Scientist: Near the C-terminal end of this target sits a tryptophan, a broad aromatic surface with acidic residues close by. What should a binder place against it? The target is UPF0102 protein SAMN05444682_1052, a bacterial protein, and the binder is a 93-residue minibinder.

Target sequence: MSKSLQTGIQGEDVAVQLLKQQGYRIRCRNWRYKNLEVDVIAEEENILVFIEVKTRAHHAYGMPYEFVDAAKQAKLIRAANQYIAANRYGGEIRFDVVSILYSRENNTYNTRLIRDAFWPD

Starting binder, our first template: NLEYEVWEAIQDNSDAIGKKLRKHPKAARKIRKLVRKLKKLQIKGGDNDEMLKILEEIRKIVEEAGVDTSEVEELFRLLRKRKKRREEEEENQ

This is the structural model for those sequences.
């Protein structure tokens, strides 16, 4: 089993725990439709939130736009549109990022929740 | 570095303001739009004067909602610090 696969599984679990601790309610994980993917779909109060989880080995801090490029943002927006149509959701949506830095030196995770990391035009 | 500090402060303080405005949904929506403008300006190089003007709009909304402005004042402090530092750097060229 590759290190990247195992690190990704641990990263998602860490992200879900952070989200629950922050009061999010998890709707589903690893949502897929055709070539569209969303790591976590959750609710924070009355907002439906589409969450990208980014696990990194270095660069402790960076701007959110450096972690999710324009092509990935467009795919996430298309995924959100498909999800809300399929579920007949008419409320407010938001796109968040959970950035996780795993330090092998300390065997620790440094996590950042970035609310409203990007938005459609 | 100071650019990272400003980005983190925008995230942390806007999250705190949002929590305080849970019972004020119209104000919260206005604040969310203004915070997006702050983030955009920061990405484009962080023009202090434009960002300070947006902070004044945010402070007014928070005050009108009857919510304390401590998070907004922290952002003012940080941007004024950055403005002074940039002016000193320009004078030393």
């Amino acid at each position: 089993m590759s290190k990247s696969l195992q690190t990704g599984i641990q990263g998602e679990d860490v992200a879900v725990q952070l989200l629950k601790q922050q009061g999010y309610r998890i709707r589903c994980r690893n949502w897929r439709y055709k070539n569209l993917e969303v790591d976590v779909i959750a609710e924070e109060e009355n907002i439906l939130v589409f969450i990208e989880v980014k696990t990194r080995a270095h660069h402790a801090y960076g701007m959110p736009y450096e972690f999710v490029d324009a092509a990935k943002q467009a795919k996430l927006i298309r995924a959100a549109n498909q999800y809300i149509a399929a579920n007949r959701y008419g409320g407010e949506i938001r796109f968040d990022v959970v950035s996780i830095l795993y330090s092998r030196e300390n065997n620790t995770y440094n996590t950042r929740l970035i609310r409203d990391a990007f938005w459609p035009d | 570095n100071l650019e990272y500090e400003v980005w983190e402060a925008i995230q942390d303080n806007s999250d705190a303001i949002g929590k305080k405005l849970r019972k004020h949904p119209k104000a919260a929506r206005k604040i969310r739009k203004l915070v997006r403008k702050l983030k955009k300006l920061q990405i484009k190089g962080g023009d202090n004067d434009e960002m300070l003007k947006i902070l004044e709009e945010i402070r007014k909304i928070v005050e009108e909602a009857g919510v304390d402005t401590s998070e907004v004042e922290e952002l003012f402090r940080l941007l004024r610090k950055r403005k002074k530092r940039r002016e000193e750097e320009e004078e030393n060229q």

Colleague: That tryptophan is the target's W119. In the starting model, the binder's R36 and K39, both on helix 2, pack on it. R36 also forms a salt bridge with target D116, and R32 does the same with E92 and D116. Helix 1 covers another patch: W7 lies on target M63 and P64, E8 pairs with R112, and D15 pairs with R115. All of this, structures and binding effects alike, is computed; nothing here is a laboratory measurement.

Scientist: The first round carries R36F and Q42M, both on helix 2. How does it fare?

Colleague: Predicted affinity decreases sharply, so the template stays. R36 has the D116 salt bridge and the W119 contact, while Q42 has no steady target contact. The variant's pose is not reliable enough to show what replaces them. Phenylalanine has no charge to offer D116, which probably hurts, though the round cannot separate the two replacements.

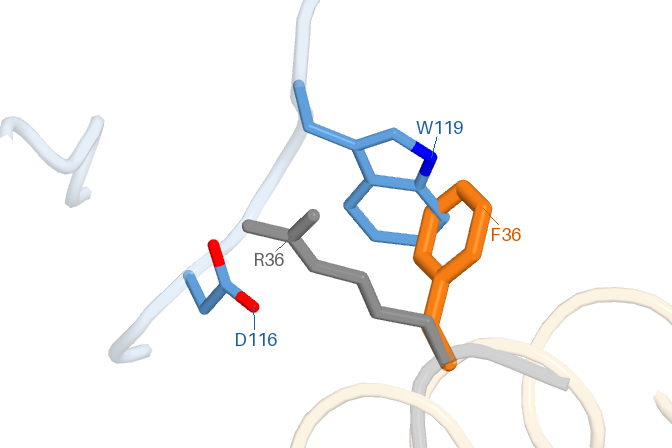
R36F, with the old side chain gray, the new one orange and target residues D116 and W119 blue; the variant is laid onto the earlier design's pose. The close-ups each come from a single predicted structure, whose polar contacts are dashed; the text follows the consensus of the predictions, so the two can differ.

Scientist: Next come E8F on helix 1 and D47S in a loop.

Colleague: This pair outperforms the template in silico and becomes the new template. E8 made a salt bridge with target R112; F8 still packs on R112 and adds P64. Position 47 touches nothing steadily before or after. Y4 gains an H-bond to the backbone of target G62, and Q11 one to the backbone of R115. A likely reason is that an aromatic ring suits the nonpolar P64 better than a charged side chain does.

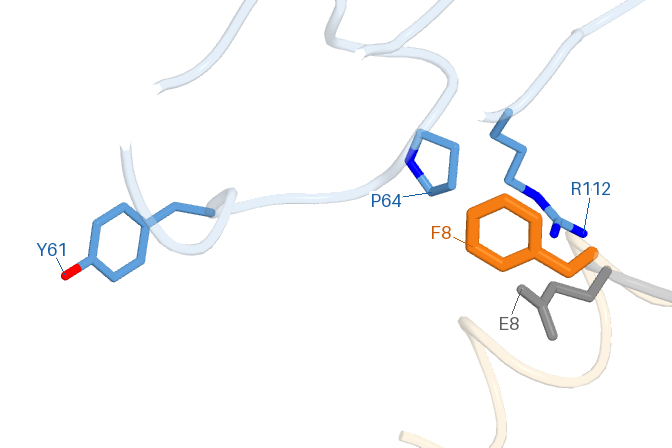
E8F beside target residues Y61, P64 and R112.

Scientist: From that template, a round tries Q11I on helix 1 and I43F on helix 2.

Colleague: The pair is predicted to be neutral, and the template is kept. Q11 packs on target I114 and H-bonds to the backbone of R115; I11 keeps only the packing. At position 43, contact moves from target Y65 to F67. F8 gains contact with Y65, while Y4 loses its H-bond to G62. Perhaps the nonpolar gains offset the lost polar contacts.

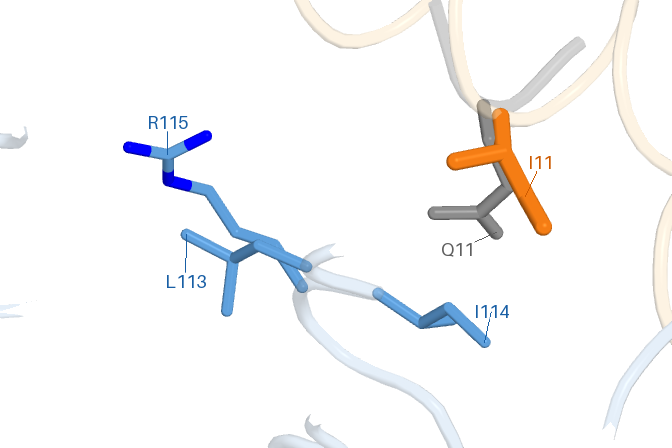
Q11I beside target residues L113, I114 and R115.

Scientist: Now Y4F on helix 1 with K39R on helix 2.

Colleague: Together they are predicted to be strongly deleterious, so neither is carried forward. Y4 H-bonds to the backbone of target G62 and packs on G62 and M63. K39 H-bonds to the backbone of R115 and D116 and packs on W119. No trustworthy pose emerges for the variant. Phenylalanine lacks tyrosine's hydroxyl, so it cannot make that H-bond, a plausible part of the loss; K39R keeps the positive charge, and its share is unknown.

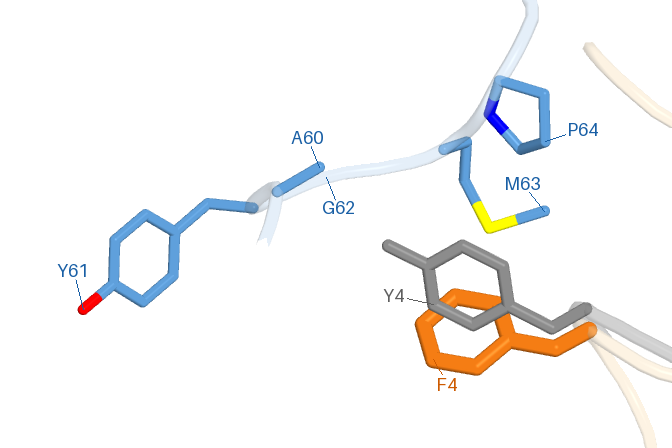
Y4F beside target residues A60, Y61, G62, M63 and P64, with the variant laid onto the earlier design's pose.

Scientist: What about Q11W and R32N?

Colleague: Far inferior by the score; the template holds. W11 still packs on target I114 but loses the H-bond to R115. R32 had salt bridges with E92 and D116 and an H-bond to the backbone of I93; N32 keeps only a marginal contact with D116. R22's packing on E45 and K39's H-bond to R115 also go. Losing a positive charge between two acids is the likelier problem, but the pair leaves that open.

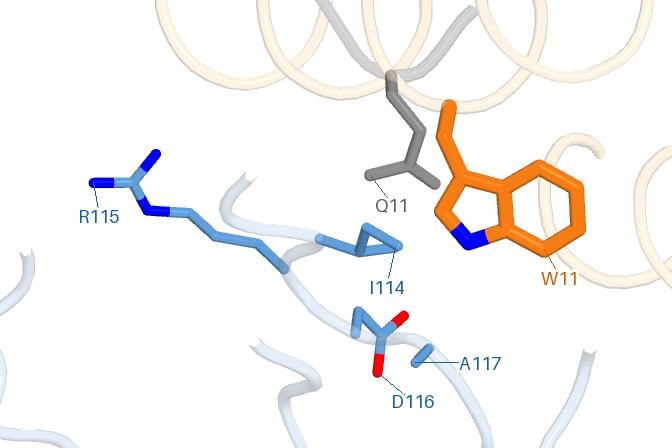
Q11W beside target residues I114, R115, D116 and A117.

Scientist: And K19I with K39N?

Colleague: Predicted affinity decreases by a wide margin, and the template is unchanged. K19, on helix 1, has no steady target contact, whereas K39 holds the backbone of R115 and D116 and packs on W119. The new pose is too uncertain to read. Asparagine is shorter and uncharged, so it may not span the same contacts.

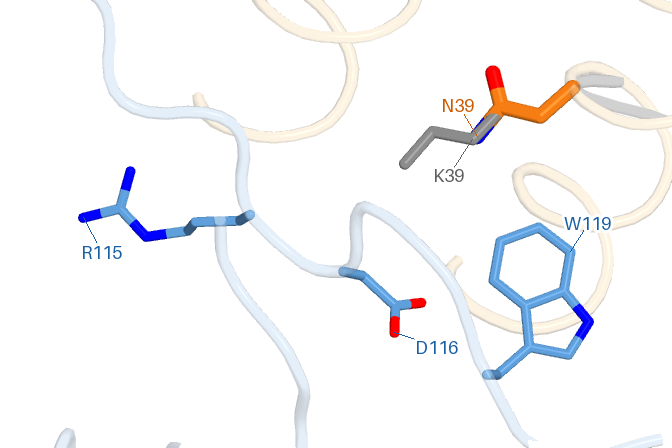
K39N beside target residues R115, D116 and W119, with the variant laid onto the earlier design's pose.

Scientist: The next round holds F8L and R36G.

Colleague: It is predicted to be very harmful, so F8 and R36 remain. F8 packs on target P64 and R112, and R36 serves D116 and W119. Again the model commits to no clear arrangement. Glycine has no side chain with which to replace R36's contacts, which may explain much of the drop; the cost of F8L cannot be isolated.

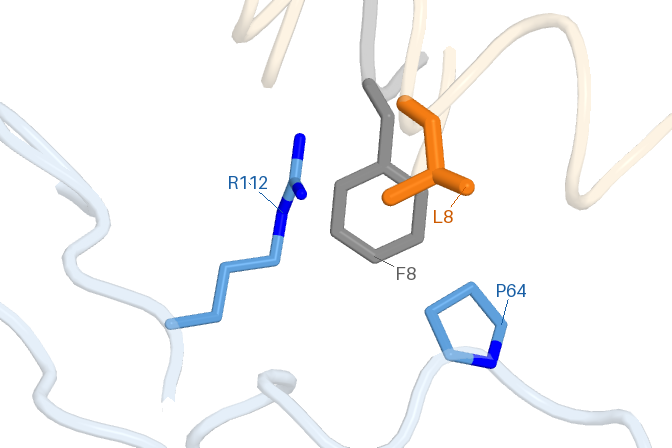
F8L beside target residues P64 and R112.

Scientist: Then Q11D and D15Q, one helical turn apart on helix 1.

Colleague: The double replacement greatly underperforms in silico, and the template carries on. D11 keeps the H-bond to the backbone of target R115 but loses the packing on I114. Q15 still H-bonds to and packs on R115, without the salt bridge D15 made. F8 picks up I114. Moving the negative charge from 15 to 11 apparently does not substitute for having it at 15.

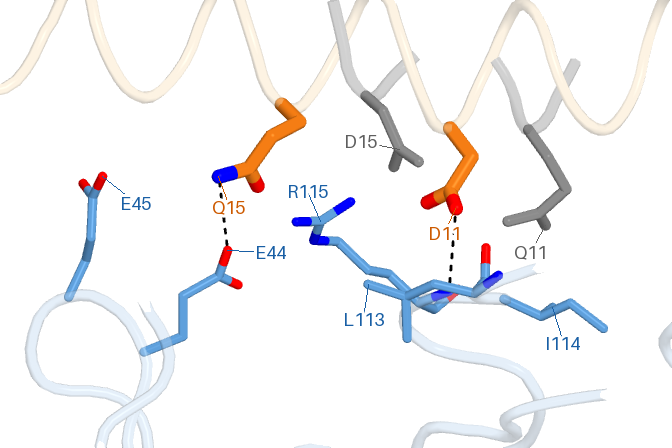
Q11D and D15Q beside target residues E44, E45, L113, I114 and R115.

Scientist: How do D12Y and R32K do?

Colleague: Much worse by prediction; both are dropped. D12, on helix 1, forms a salt bridge with target R112, and Y12 has no steady contact. K32 keeps the salt bridge with E92 but loses the one with D116 and the H-bond to I93. Contacts from Y4 and F8 to the G62–P64 stretch thin out too. Tyrosine cannot supply D12's negative charge, a probable contributor.

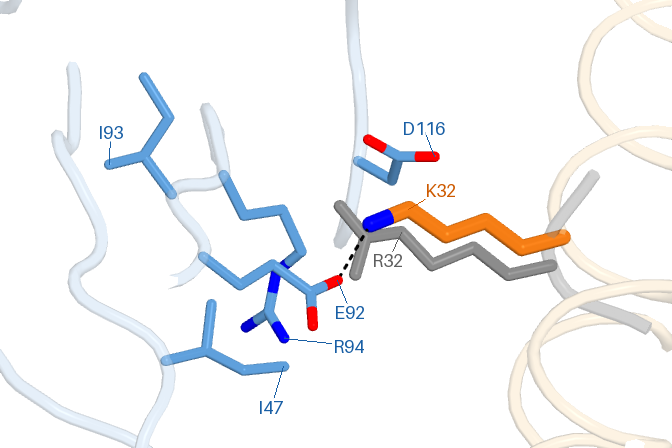
R32K beside target residues I47, E92, I93, R94 and D116.

Scientist: A round with W7K and R36K follows.

Colleague: Predicted affinity falls heavily, and the template stands. W7 packs on target M63, P64 and Y65, a largely nonpolar patch, and R36 works on D116 and W119. No pose is dependable here. A charged lysine is a poor match for the patch under W7, which may be the main fault, since R36K at least preserves charge.

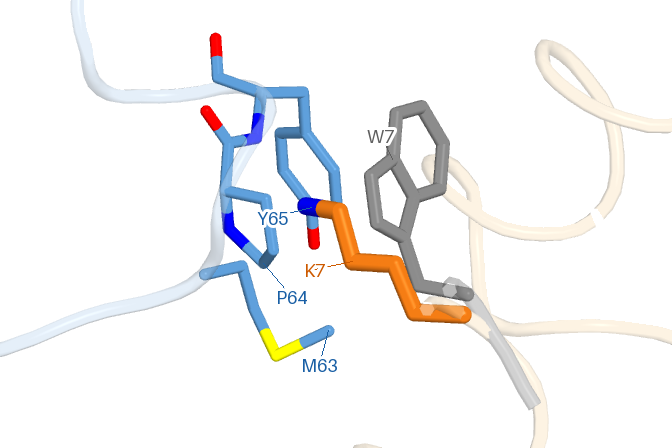
W7K beside target residues M63, P64 and Y65, with the variant laid onto the earlier design's pose.

Scientist: What happens with D15E and R32N?

Colleague: They are predicted to be strongly detrimental, leaving the template in place. E15 keeps the salt bridge with target R115 and packs on it. N32 again barely reaches D116, losing E92 and I93. The whole pose shifts: W7 leaves P64, R22 no longer packs on E45, and Q11 gains the backbone of L113. With the charge at 15 preserved, the lost charge at 32 looks the more suspect.

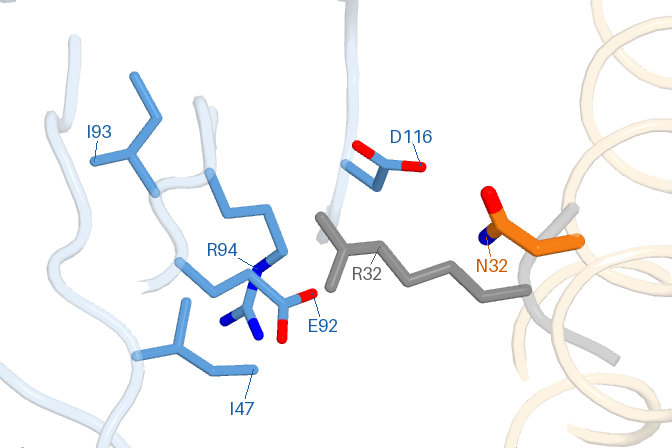
R32N beside target residues I47, E92, I93, R94 and D116.

Scientist: Next, Q11K and S47D, the latter restoring the starting residue in the loop.

Colleague: Far inferior by the score, so Q11 and S47 stay. K11 packs on target I114 and H-bonds to the backbone of L113 instead of R115. Position 47 still has no steady contact. D12 loses its salt bridge with R112. An added positive charge close to the target's arginines is probably unwelcome.

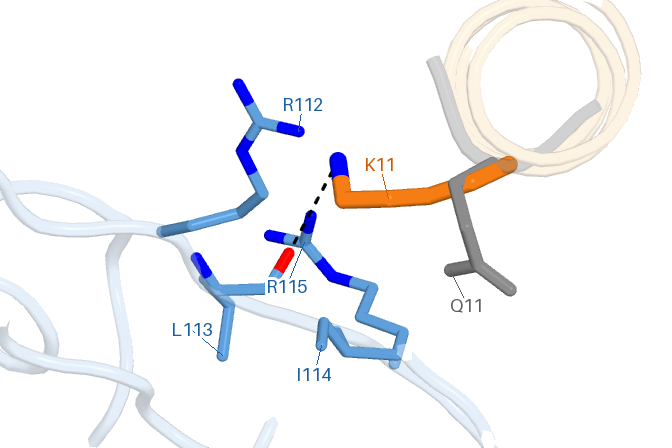
Q11K beside target residues R112, L113, I114 and R115.

Scientist: And D15E combined with R36F?

Colleague: The pair is predicted to be severely harmful; the template does not move. D15's salt bridge with target R115 and R36's contacts with D116 and W119 are both at stake, and the variant's pose cannot be trusted. As before, phenylalanine lacks the charge to pair with D116, a reasonable suspect but not an isolated one.

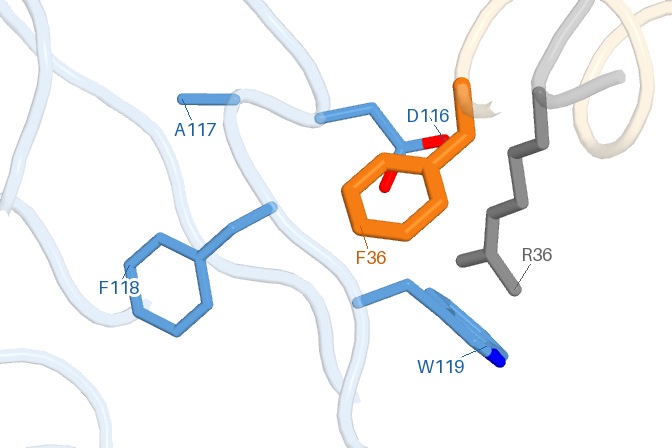
R36F beside target residues D116, A117, F118 and W119.

Scientist: Now E3M at the start of helix 1, with R32E on helix 2.

Colleague: This one underperforms badly in silico and is set aside. M3 gains packing on target P64, where E3 only grazed M63. E32, however, puts a negative charge beside E92 and D116. Y4, W7 and F8 each lose a contact, though I43 gains F67. Repulsion between like charges at position 32 is the likely cost.

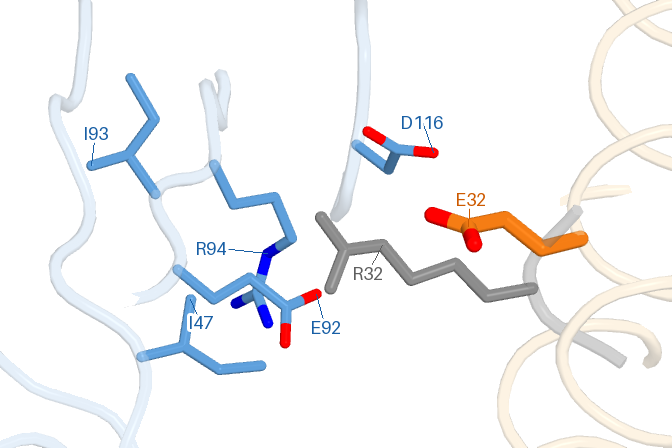
R32E beside target residues I47, E92, I93, R94 and D116.

Scientist: The following round has G18F near the end of helix 1 and K33L on helix 2.

Colleague: Predicted affinity increases, and this becomes the new template. The contacts do not explain why: neither position touches the target steadily before or after. The one listed change is that R32 now sits near target R94, a like charge that should not help by itself. The benefit may lie within the binder, but that remains a guess.

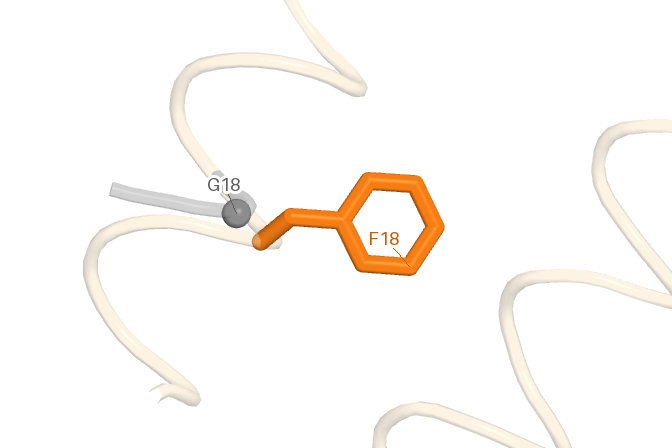
G18F, with no target residue close enough to be drawn.

Scientist: On that template, E3Q and R32F.

Colleague: Predicted to be strongly deleterious, so both are rejected. Q3 loses E3's slight contact with target M63. R32, near R94 and in a salt bridge with D116, becomes F32, which only packs on D116. Swapping a charge partner for a nonpolar ring probably wastes that acid.

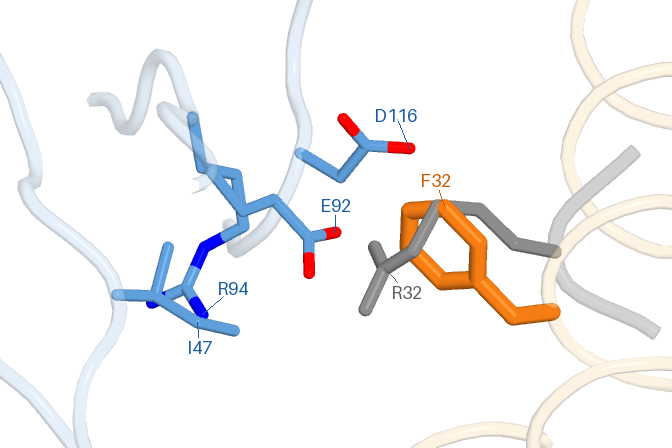
R32F beside target residues I47, E92, R94 and D116.

Scientist: Then D15E with R36E.

Colleague: Computed binding drops steeply, and the template is retained. The model finds no convincing pose, so the new contacts are unknown. What is at risk is D15's salt bridge with target R115 and R36's hold on D116 and W119. Glutamate at 36 would bring a negative charge towards acidic D116, likely a bad match.

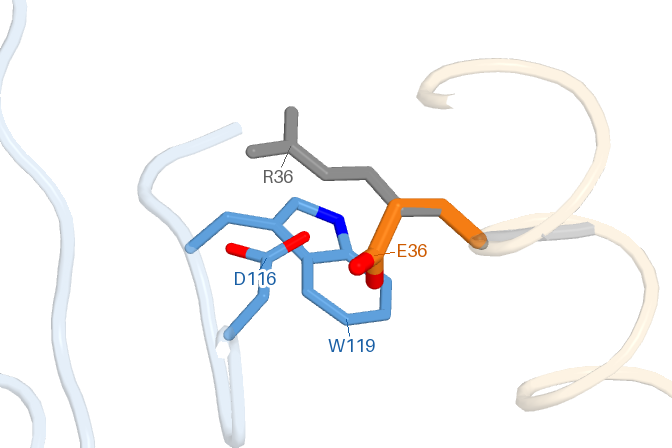
R36E beside target residues D116 and W119, with the variant laid onto the earlier design's pose.

Scientist: How about F8E, which restores the starting residue, and R22Q in the loop?

Colleague: Inferior by the score, though not by the wide margins seen elsewhere; the template survives. E8 regains the salt bridge with target R112 but gives up P64. Q22 still H-bonds to and packs on E45, without R22's salt bridge. Q11 loses both I114 and R115. Losing a nonpolar contact and a charge pair together may account for it.

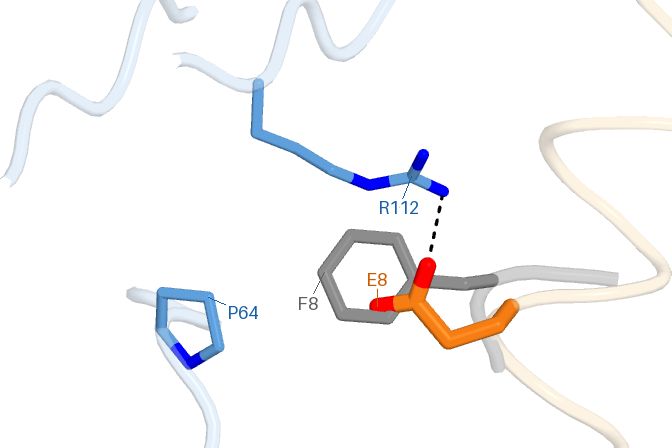
F8E beside target residues P64 and R112.

Scientist: And F8Y with D15K?

Colleague: Predicted to be highly damaging, so neither is adopted. Y8 keeps target R112 and reaches E66, but leaves P64. K15 faces R115 with a like charge where D15 had a salt bridge. W7 loses Y65 and Q11 loses its H-bond to R115, while I43 gains F67. The charge reversal at 15 is the plainest suspect.

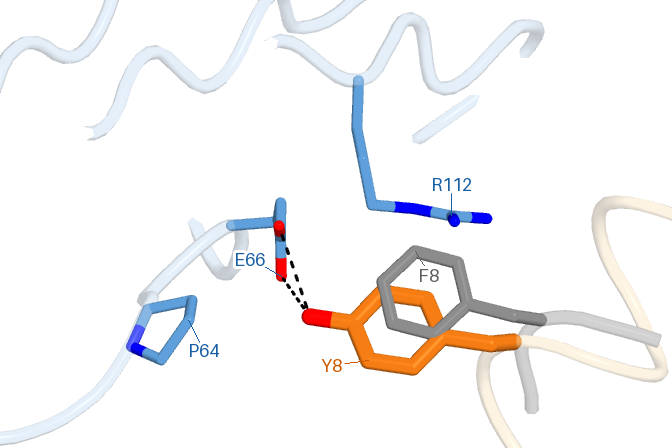
F8Y beside target residues P64, E66 and R112.

Scientist: Which design stands as the overall best?

Colleague: The one set by G18F and K33L, which also carries E8F and D47S. It is predicted to be far superior to the starting design.

Final binder: NLEYEVWFAIQDNSDAIFKKLRKHPKAARKIRLLVRKLKKLQIKGGSNDEMLKILEEIRKIVEEAGVDTSEVEELFRLLRKRKKRREEEEENQ

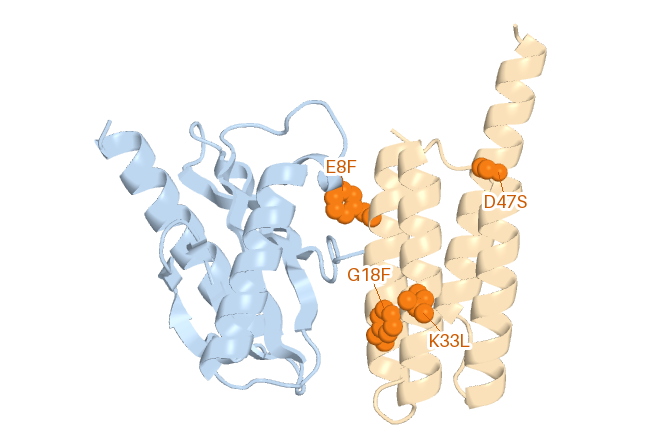
The whole final complex, with the target pale blue, the binder pale orange and the side chains that differ from the start shown as orange spheres.

Scientist: So what does this target want from a binder?

Colleague: On helix 2, the predictions favor arginine at 32 and 36, facing the target's D116, with W119 beside 36. Every replacement tried at either position sits in a much worse round, even lysine, so positive charge alone may not be enough. Lysine at 39 also looks worth keeping, for W119 and the backbone of R115 and D116. Each of these rounds changed a second residue, so the individual costs stay uncertain.

Scientist: And helix 1?

Colleague: Keep aromatics at 4, 7 and 8 over the patch around P64, with phenylalanine the favored choice at 8. Keep acids at 12 and 15 for R112 and R115; aspartate is the safer choice at 15, though glutamate was never tested alone. Position 11 seems to tolerate isoleucine, at least alongside I43F, while its tryptophan, aspartate and lysine versions all fell in poor rounds. In the loop, arginine at 22 suits E45.

Scientist: What should be avoided?

Colleague: Acids facing E92 or D116, extra positive charge facing R112 or R115, and charged side chains over the nonpolar patch. Positions away from the interface deserve attention too: G18F and K33L came with a predicted gain that the contacts cannot explain.